# Reading a minibinder's interface with a YbaB/EbfC family protein

The starting design is an 89-residue minibinder set against a YbaB/EbfC family nucleoid-associated protein from Actinomycetes. Every structure and binding outcome here is computed rather than measured.

Target: MALDVGTVRSWAESVLRELEAPEGAVLRVAEGTAPGTGGGVHVTLAYPDGSSVTVDLDDALPDRSALTLLAEQLQDSVIESTGGRPVPPCPVPGHPHPAAPRAANGVLSWRCPLDDDPNARP

Starting binder: MLEEELEELLRRFGFRNEEELELAKRYFRHLFRRFREQLRQPPRVRYKRPGEKEPVPMSREAFRERFREKLRREAPWFEKLLEELRRAR

This is the structural model for those sequences.
């Protein structure tokens, strides 16, 4: 198992701090992933209205992919829960949209979504 | 395939100007790729909506509807960006 609960919780707490997650949102991190996966850690962000998102960070994911996936999904959830607050702000002055997360060398950074190579493919 | 599906969804949403469409494809590529994780089997991301007992399995139809909802939320940011870019010229 490449990831542990403590590391993943630390990642999630840091991301949610940057997103200014709404009061009442509850973060849960635990061992286990959905059936059919190779094991790992799951993260749930739950809201008072009963909605939630759960992200499986299974052992098949390299750490940078896991951190990126977690950041993207927590961001999407917070933006939705706040009715579209653009968090975190794009680092380019004047851009009204939120930044996009990128993980490199185990470190998360936030950059303009337009900085991607237009010829790159998933 | 992914680029073609994204382009189709953007055109149906209303991005028909070629210059705007190319910028929109760049802008929404990450959202689209990220959202397609919900179609992965087994999925890595599951949602529970208010009032639902269990996460709803993601069909291709549900995927397209949810992506359209996300475009509706994020398109105003993109439209403001286009205004800023044109004003800066």

The binder's strand and the loop before it, from Arg44 to Lys48, pair with the target's strand from Ser52 to Asp56. Its second and third helices lie against an acidic target helix carrying Glu72, Asp76 and Glu80, and against loops containing His97 and Leu114.

Each mutant carries replacements in the binder and is compared with the parent, the best design so far.

## 1. Histidine 30 and lysine 70

Consider histidine 30 to methionine with lysine 70 to asparagine, a pair predicted to leave binding about level. His30 gives up its hydrogen bond to the target's Asp116, and Lys70 its salt bridges to the target's Asp76 and Glu80. Neither new side chain finds a lasting partner, so the old contacts appear dispensable. The parent stays.

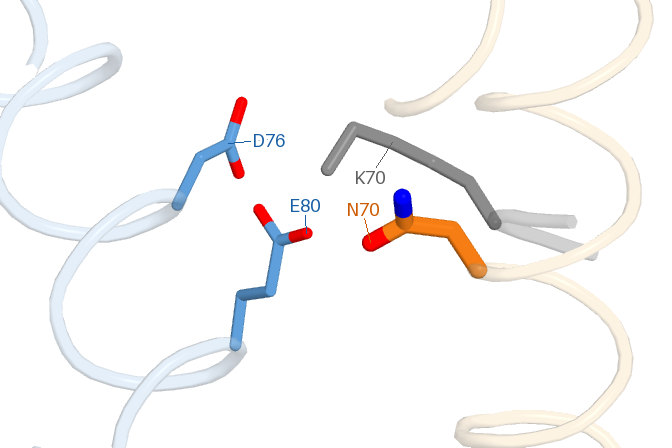
Lysine 70 to asparagine near the target's Asp76 and Glu80, with the old side chain gray, the new one orange and target residues blue. Each close-up shows one of several predicted models, with close polar atoms joined by dashes; some don't hold up in repeat predictions, and the text doesn't count them.

## 2. Lysine 25 and glutamate 84

With lysine 25 to arginine and glutamate 84 to glutamine in place, predicted binding rises. Position 25 stays out of the interface. Glu84 only grazes the target's Gly94, whereas Gln84 hydrogen-bonds to its backbone, and the binder's Leu23 now meets the target's Leu114. An amide can donate a hydrogen bond where a carboxylate cannot, which may help, but neither replacement is tested alone. Both are carried into the new parent.

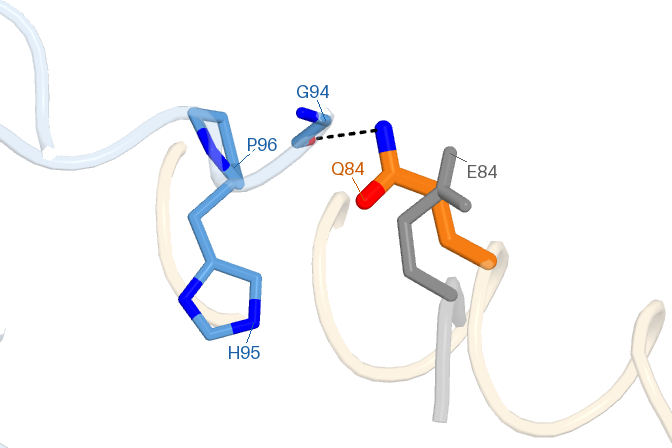
Glutamate 84 to glutamine, with the target's Gly94, His95 and Pro96.

## 3. Arginine 33

Next comes arginine 33 to asparagine, and predicted affinity worsens. Arg33, on the second helix, rests against the target's Pro122, while Asn33 makes no lasting contact. The binder's Glu37 also loses the target's Leu69. The shorter side chain probably lacks the reach, and the parent stays.

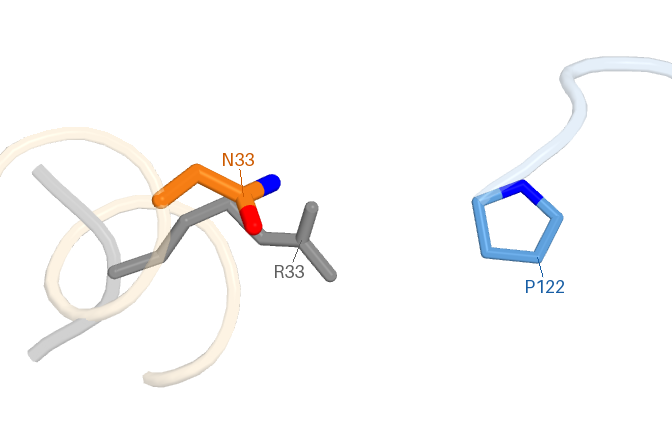
Arginine 33 to asparagine, with the target's Pro122.

## 4. Lysine 70 and arginine 73

The mutant with lysine 70 to alanine and arginine 73 to lysine loses predicted affinity. On the third helix, Ala70 cannot keep the salt bridge to the target's Asp76. Lys73 retains Arg73's contact with the target's Gly84 but not with Glu80. Mutant 1 tolerates losing Lys70, so suspicion falls on position 73, though this pair cannot settle it. Neither replacement is kept.

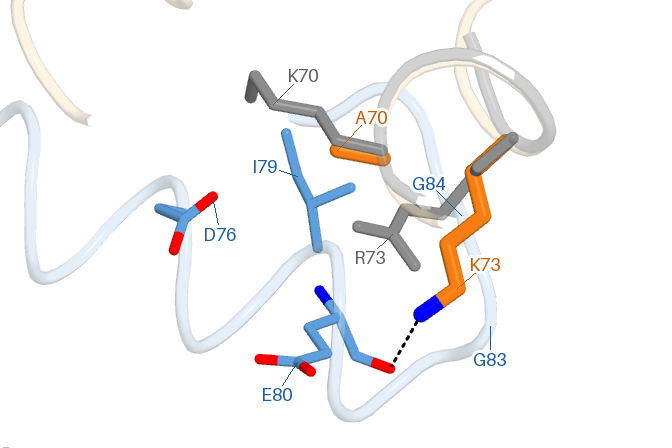
Lysine 70 to alanine and arginine 73 to lysine, with the target's Asp76, Glu80 and Gly84.

## 5. Lysine 70

Consider lysine 70 to methionine, which is expected to leave binding much as it is. Methionine is similarly long but uncharged, and the salt bridge to the target's Asp76 disappears. Exposed ion pairs often contribute little because water competes for both partners, which may be the case here. The parent is unchanged.

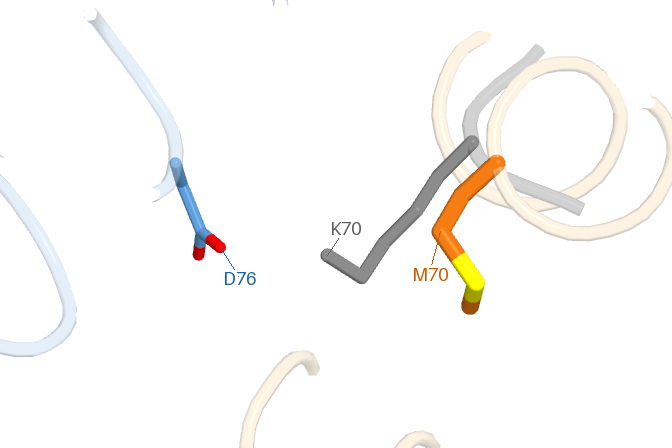
Lysine 70 to methionine, with the target's Asp76.

## 6. Arginine 34 and proline 43

With arginine 34 to asparagine and proline 43 to tyrosine, modelled binding stays level. In the parent, Arg34 hydrogen-bonds to the target's Gln75 and Glu72 backbone and forms a salt bridge with Asp76. Asn34 engages only Glu72. In the binder's loop, Pro43 brushes the target's Asp56, while Tyr43 leans on its Thr37. The changes may offset each other or simply matter little, and neither is kept.

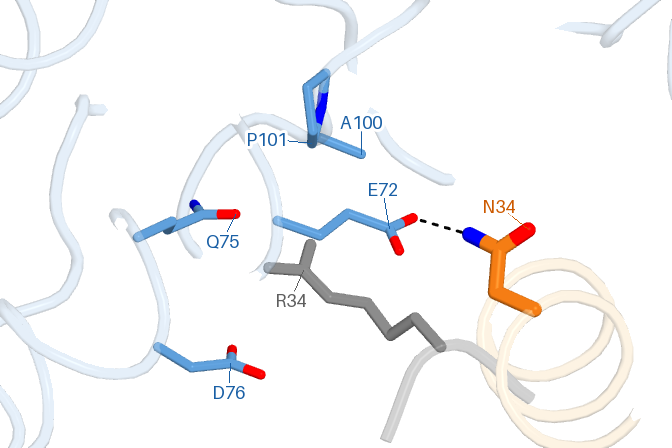
Arginine 34 to asparagine, with the target's Glu72, Gln75 and Asp76.

## 7. Arginine 73

For arginine 73 to alanine, computed affinity worsens. Arg73 lies along the target's Glu80 and Gly84, at the end of the acidic helix, whereas Ala73 just grazes Gly84. Alanine suits a helix well, so lost reach or charge is a likelier cause than a damaged fold. The parent stays.

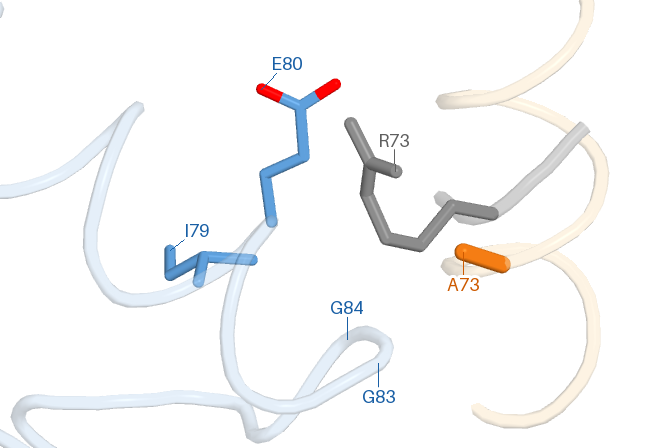
Arginine 73 to alanine, with the target's Ile79, Glu80 and Gly84.

## 8. Leucine 23

The leucine 23 to serine mutant is predicted to lose affinity. Leu23, on the second helix, nestles against the target's Leu114, which the small, polar serine scarcely reaches. The binder's Lys80 and Gln84 also lose the target's Pro96 and Gly94, respectively. This suggests that hydrophobic packing steadies the neighbouring contacts, and Leu23 is retained.

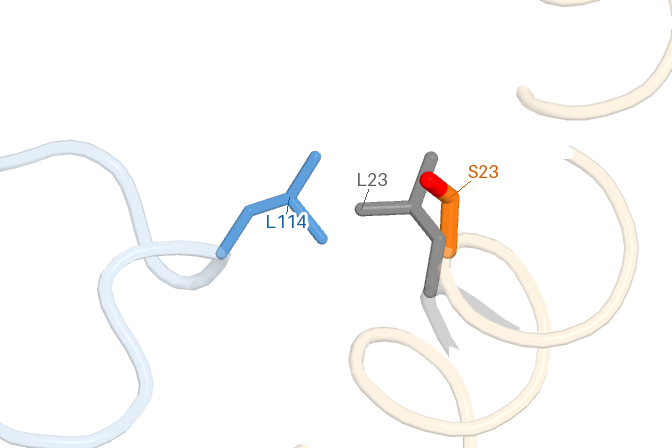
Leucine 23 to serine, with the target's Leu114.

## 9. Arginine 34

Consider arginine 34 to aspartate, which leaves predicted binding about the same. The salt bridge to the target's Asp76 gives way to an awkward pairing of negative charges. However, Asp34 hydrogen-bonds to the target's Gln73, and the binder's Arg33 gains a salt bridge to the target's Glu72, perhaps compensating. Position 34 seems not to need a positive charge. The parent stays.

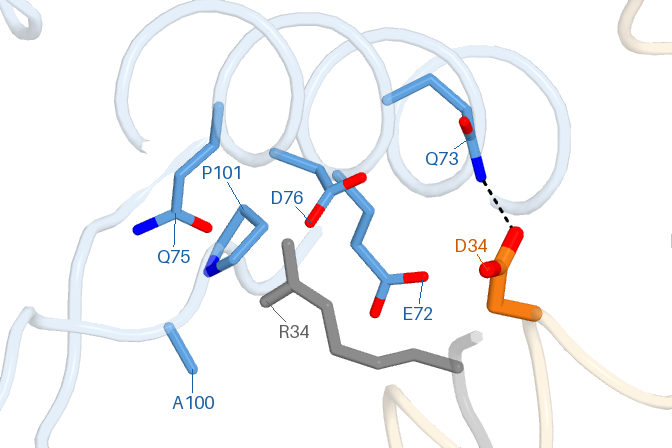
Arginine 34 to aspartate, with the target's Glu72, Gln73 and Asp76.

## 10. Proline 50

With proline 50 to lysine in place, predicted binding holds steady. Pro50, in the loop after the binder's strand, sits against the target's Asp49 and Ser51, which lysine only skims. This edge of the interface appears forgiving, but the replacement is not kept.

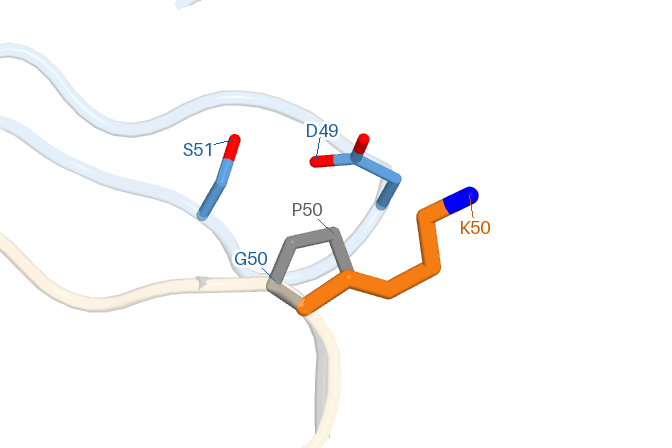
Proline 50 to lysine, with the target's Asp49, Gly50 and Ser51.

## 11. Arginine 73

Next is arginine 73 to glycine, and modelled affinity falls. Gly73 makes a backbone hydrogen bond with the target's Gly84 but has no side chain to lay against Glu80. The binder's Leu23 and Tyr27 also leave the target's Leu114. As with alanine, the missing side chain is the likely cause, and the parent stays.

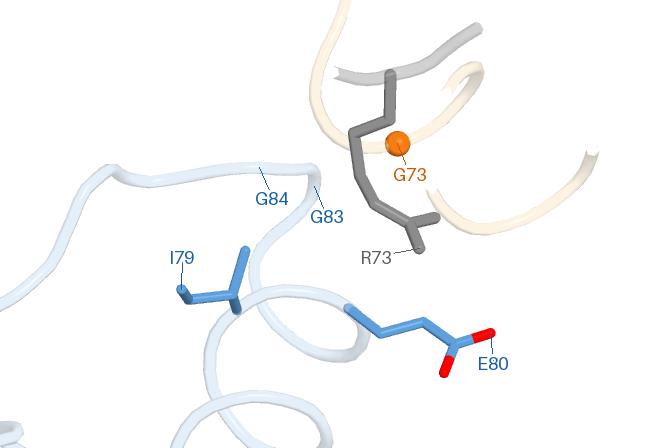
Arginine 73 to glycine, with the target's Glu80, Gly83 and Gly84.

## 12. Glutamine 38 and arginine 66

The mutant with glutamine 38 to arginine and arginine 66 to valine keeps its predicted affinity. Position 38 trades a hydrogen bond to the target's Gln73 for salt bridges to Asp76 and Glu80, while position 66 loses its own bridge to that glutamate. A positive charge effectively moves from the third helix to the second, plausibly an even exchange. Neither replacement is carried forward.

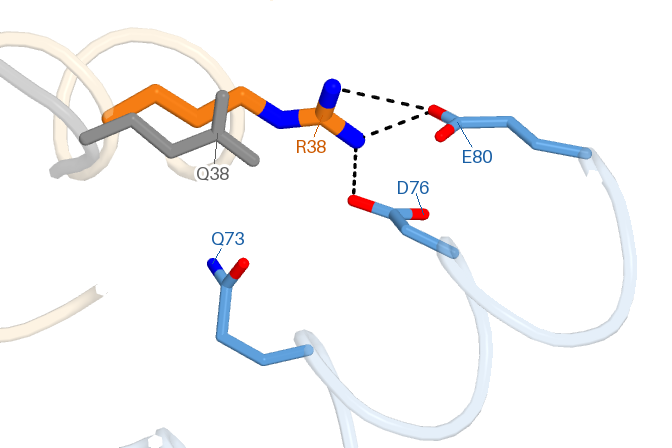
Glutamine 38 to arginine, with the target's Gln73, Asp76 and Glu80.

## 13. Lysine 48

Consider lysine 48 to tyrosine, which is predicted to make little difference to binding. The hydrogen bond to the target's Gly50 backbone goes, but the backbone pairing with its Ser52 survives. Strand pairing uses main-chain atoms, which may explain the tolerance. The parent stays.

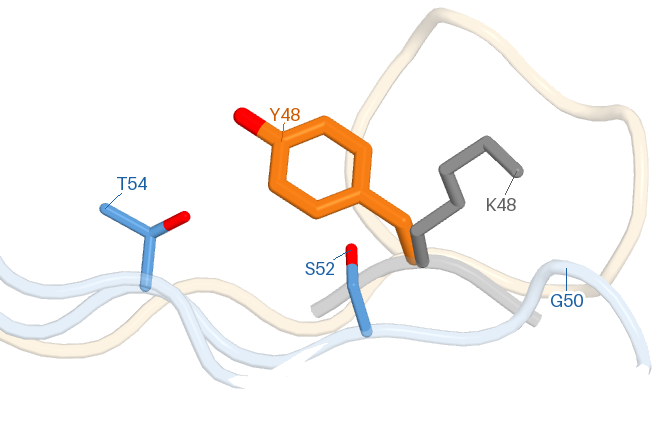
Lysine 48 to tyrosine, with the target's Gly50, Ser52 and Thr54.

## 14. Arginine 73

With arginine 73 to serine in place, predicted binding falls. Ser73 loses the target's Glu80 and only brushes Gly84, with no notable change elsewhere. Small side chains, polar or not, apparently cannot substitute here. Arginine's size and charge may both count, since some other mutants loosen its Glu80 contact without penalty. The parent stays.

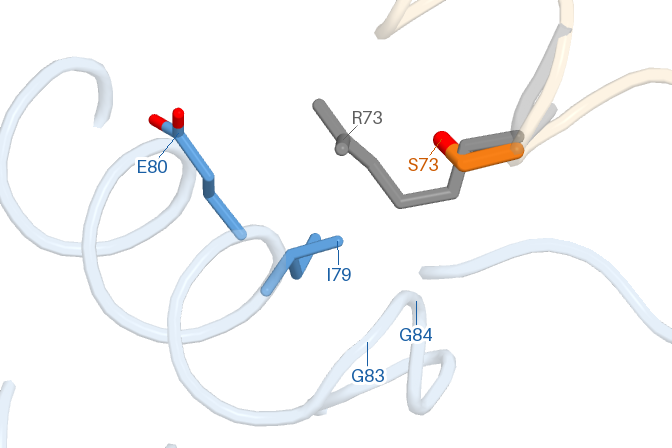
Arginine 73 to serine, with the target's Ile79, Glu80 and Gly84.

## 15. Arginine 34

For arginine 34 to leucine, computed affinity improves. Leu34 gives up arginine's hydrogen bonds and salt bridge and lies against the target's Glu72 and Asp76. Around it, the binder's Arg33 forms a salt bridge to the target's Glu72, while its Gln38 and Arg66 engage the target's Asp76.

Acidic side chains have nonpolar carbons too. Leucine may cover these better than asparagine or aspartate can, leaving the charged tips to its neighbours. This mutant becomes the parent.

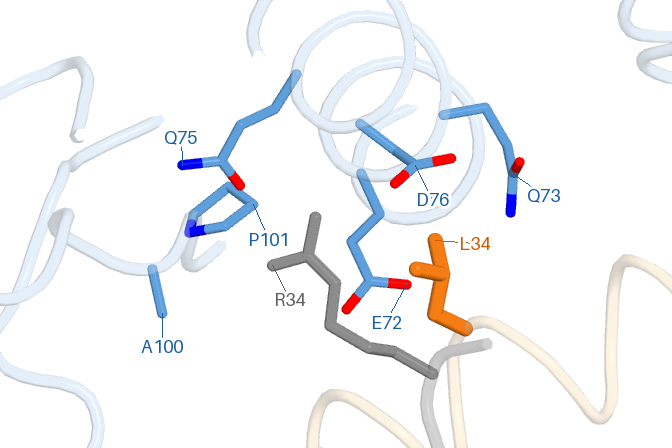
Arginine 34 to leucine, with the target's Glu72, Gln75 and Asp76.

## 16. Histidine 30 and arginine 44

The mutant with histidine 30 to tyrosine and arginine 44 to proline suffers a large loss of predicted affinity. His30 has no lasting contact in this parent, while Tyr30 meets the target's Pro113. Pro44 keeps a backbone hydrogen bond to the target's Asp56 and contact with Leu69, but loses Arg44's salt bridge to Asp58 and contact with Leu61.

The binder settles into a different position, and its Leu23, Arg33 and Leu34 lose partners. A lost anchor at 44 or added bulk at 30 could be responsible. Neither replacement is kept.

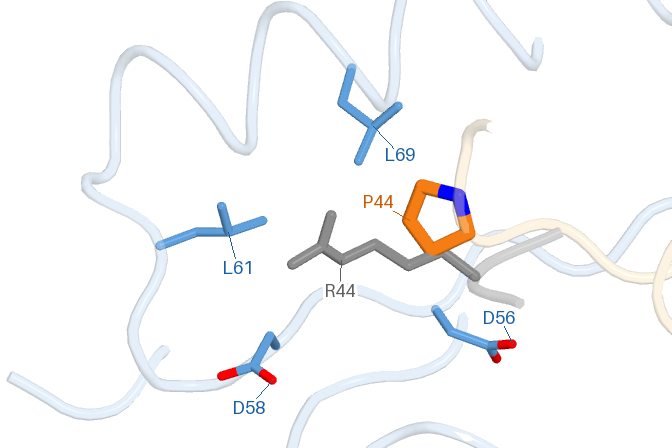
Arginine 44 to proline, with the target's Asp56, Asp58, Leu61 and Leu69.

## The best design

Mutant 15 is the best overall, combining lysine 25 to arginine, glutamate 84 to glutamine and arginine 34 to leucine. It is predicted to bind far better than the start, with a confidently modelled interface.

Final binder: MLEEELEELLRRFGFRNEEELELARRYFRHLFRLFREQLRQPPRVRYKRPGEKEPVPMSREAFRERFREKLRREAPWFEKLLEQLRRAR

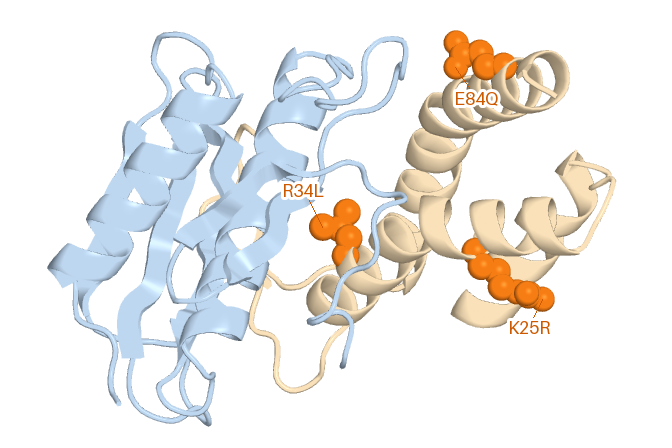
The final complex, with the target pale blue, the binder pale orange and side chains that differ from the start as orange spheres.

## What this target wants

Along the target's acidic helix, the predictions favor leucine at binder position 34, with long arginines at 33 and 73. Charge appears optional at binder position 70, and positions 48 and 50 tolerate the replacements tried.

At the target's loops, the predictions favor a hydrophobic side chain at binder position 23, facing Leu114. The binder's Tyr27, Trp77 and Leu81 gather around the target's His97, though they are never varied. Arg25 and Gln84 are favored only as a pair, and neither holds a lasting contact in the final model.

The modelled interface also keeps its strand pairing with the target's Ser52 to Asp56, with the binder's Arg44 reaching the target's Asp58. The predictions argue against small side chains at binder positions 23, 33 and 73, and most strongly against combining proline at 44 with tyrosine at 30.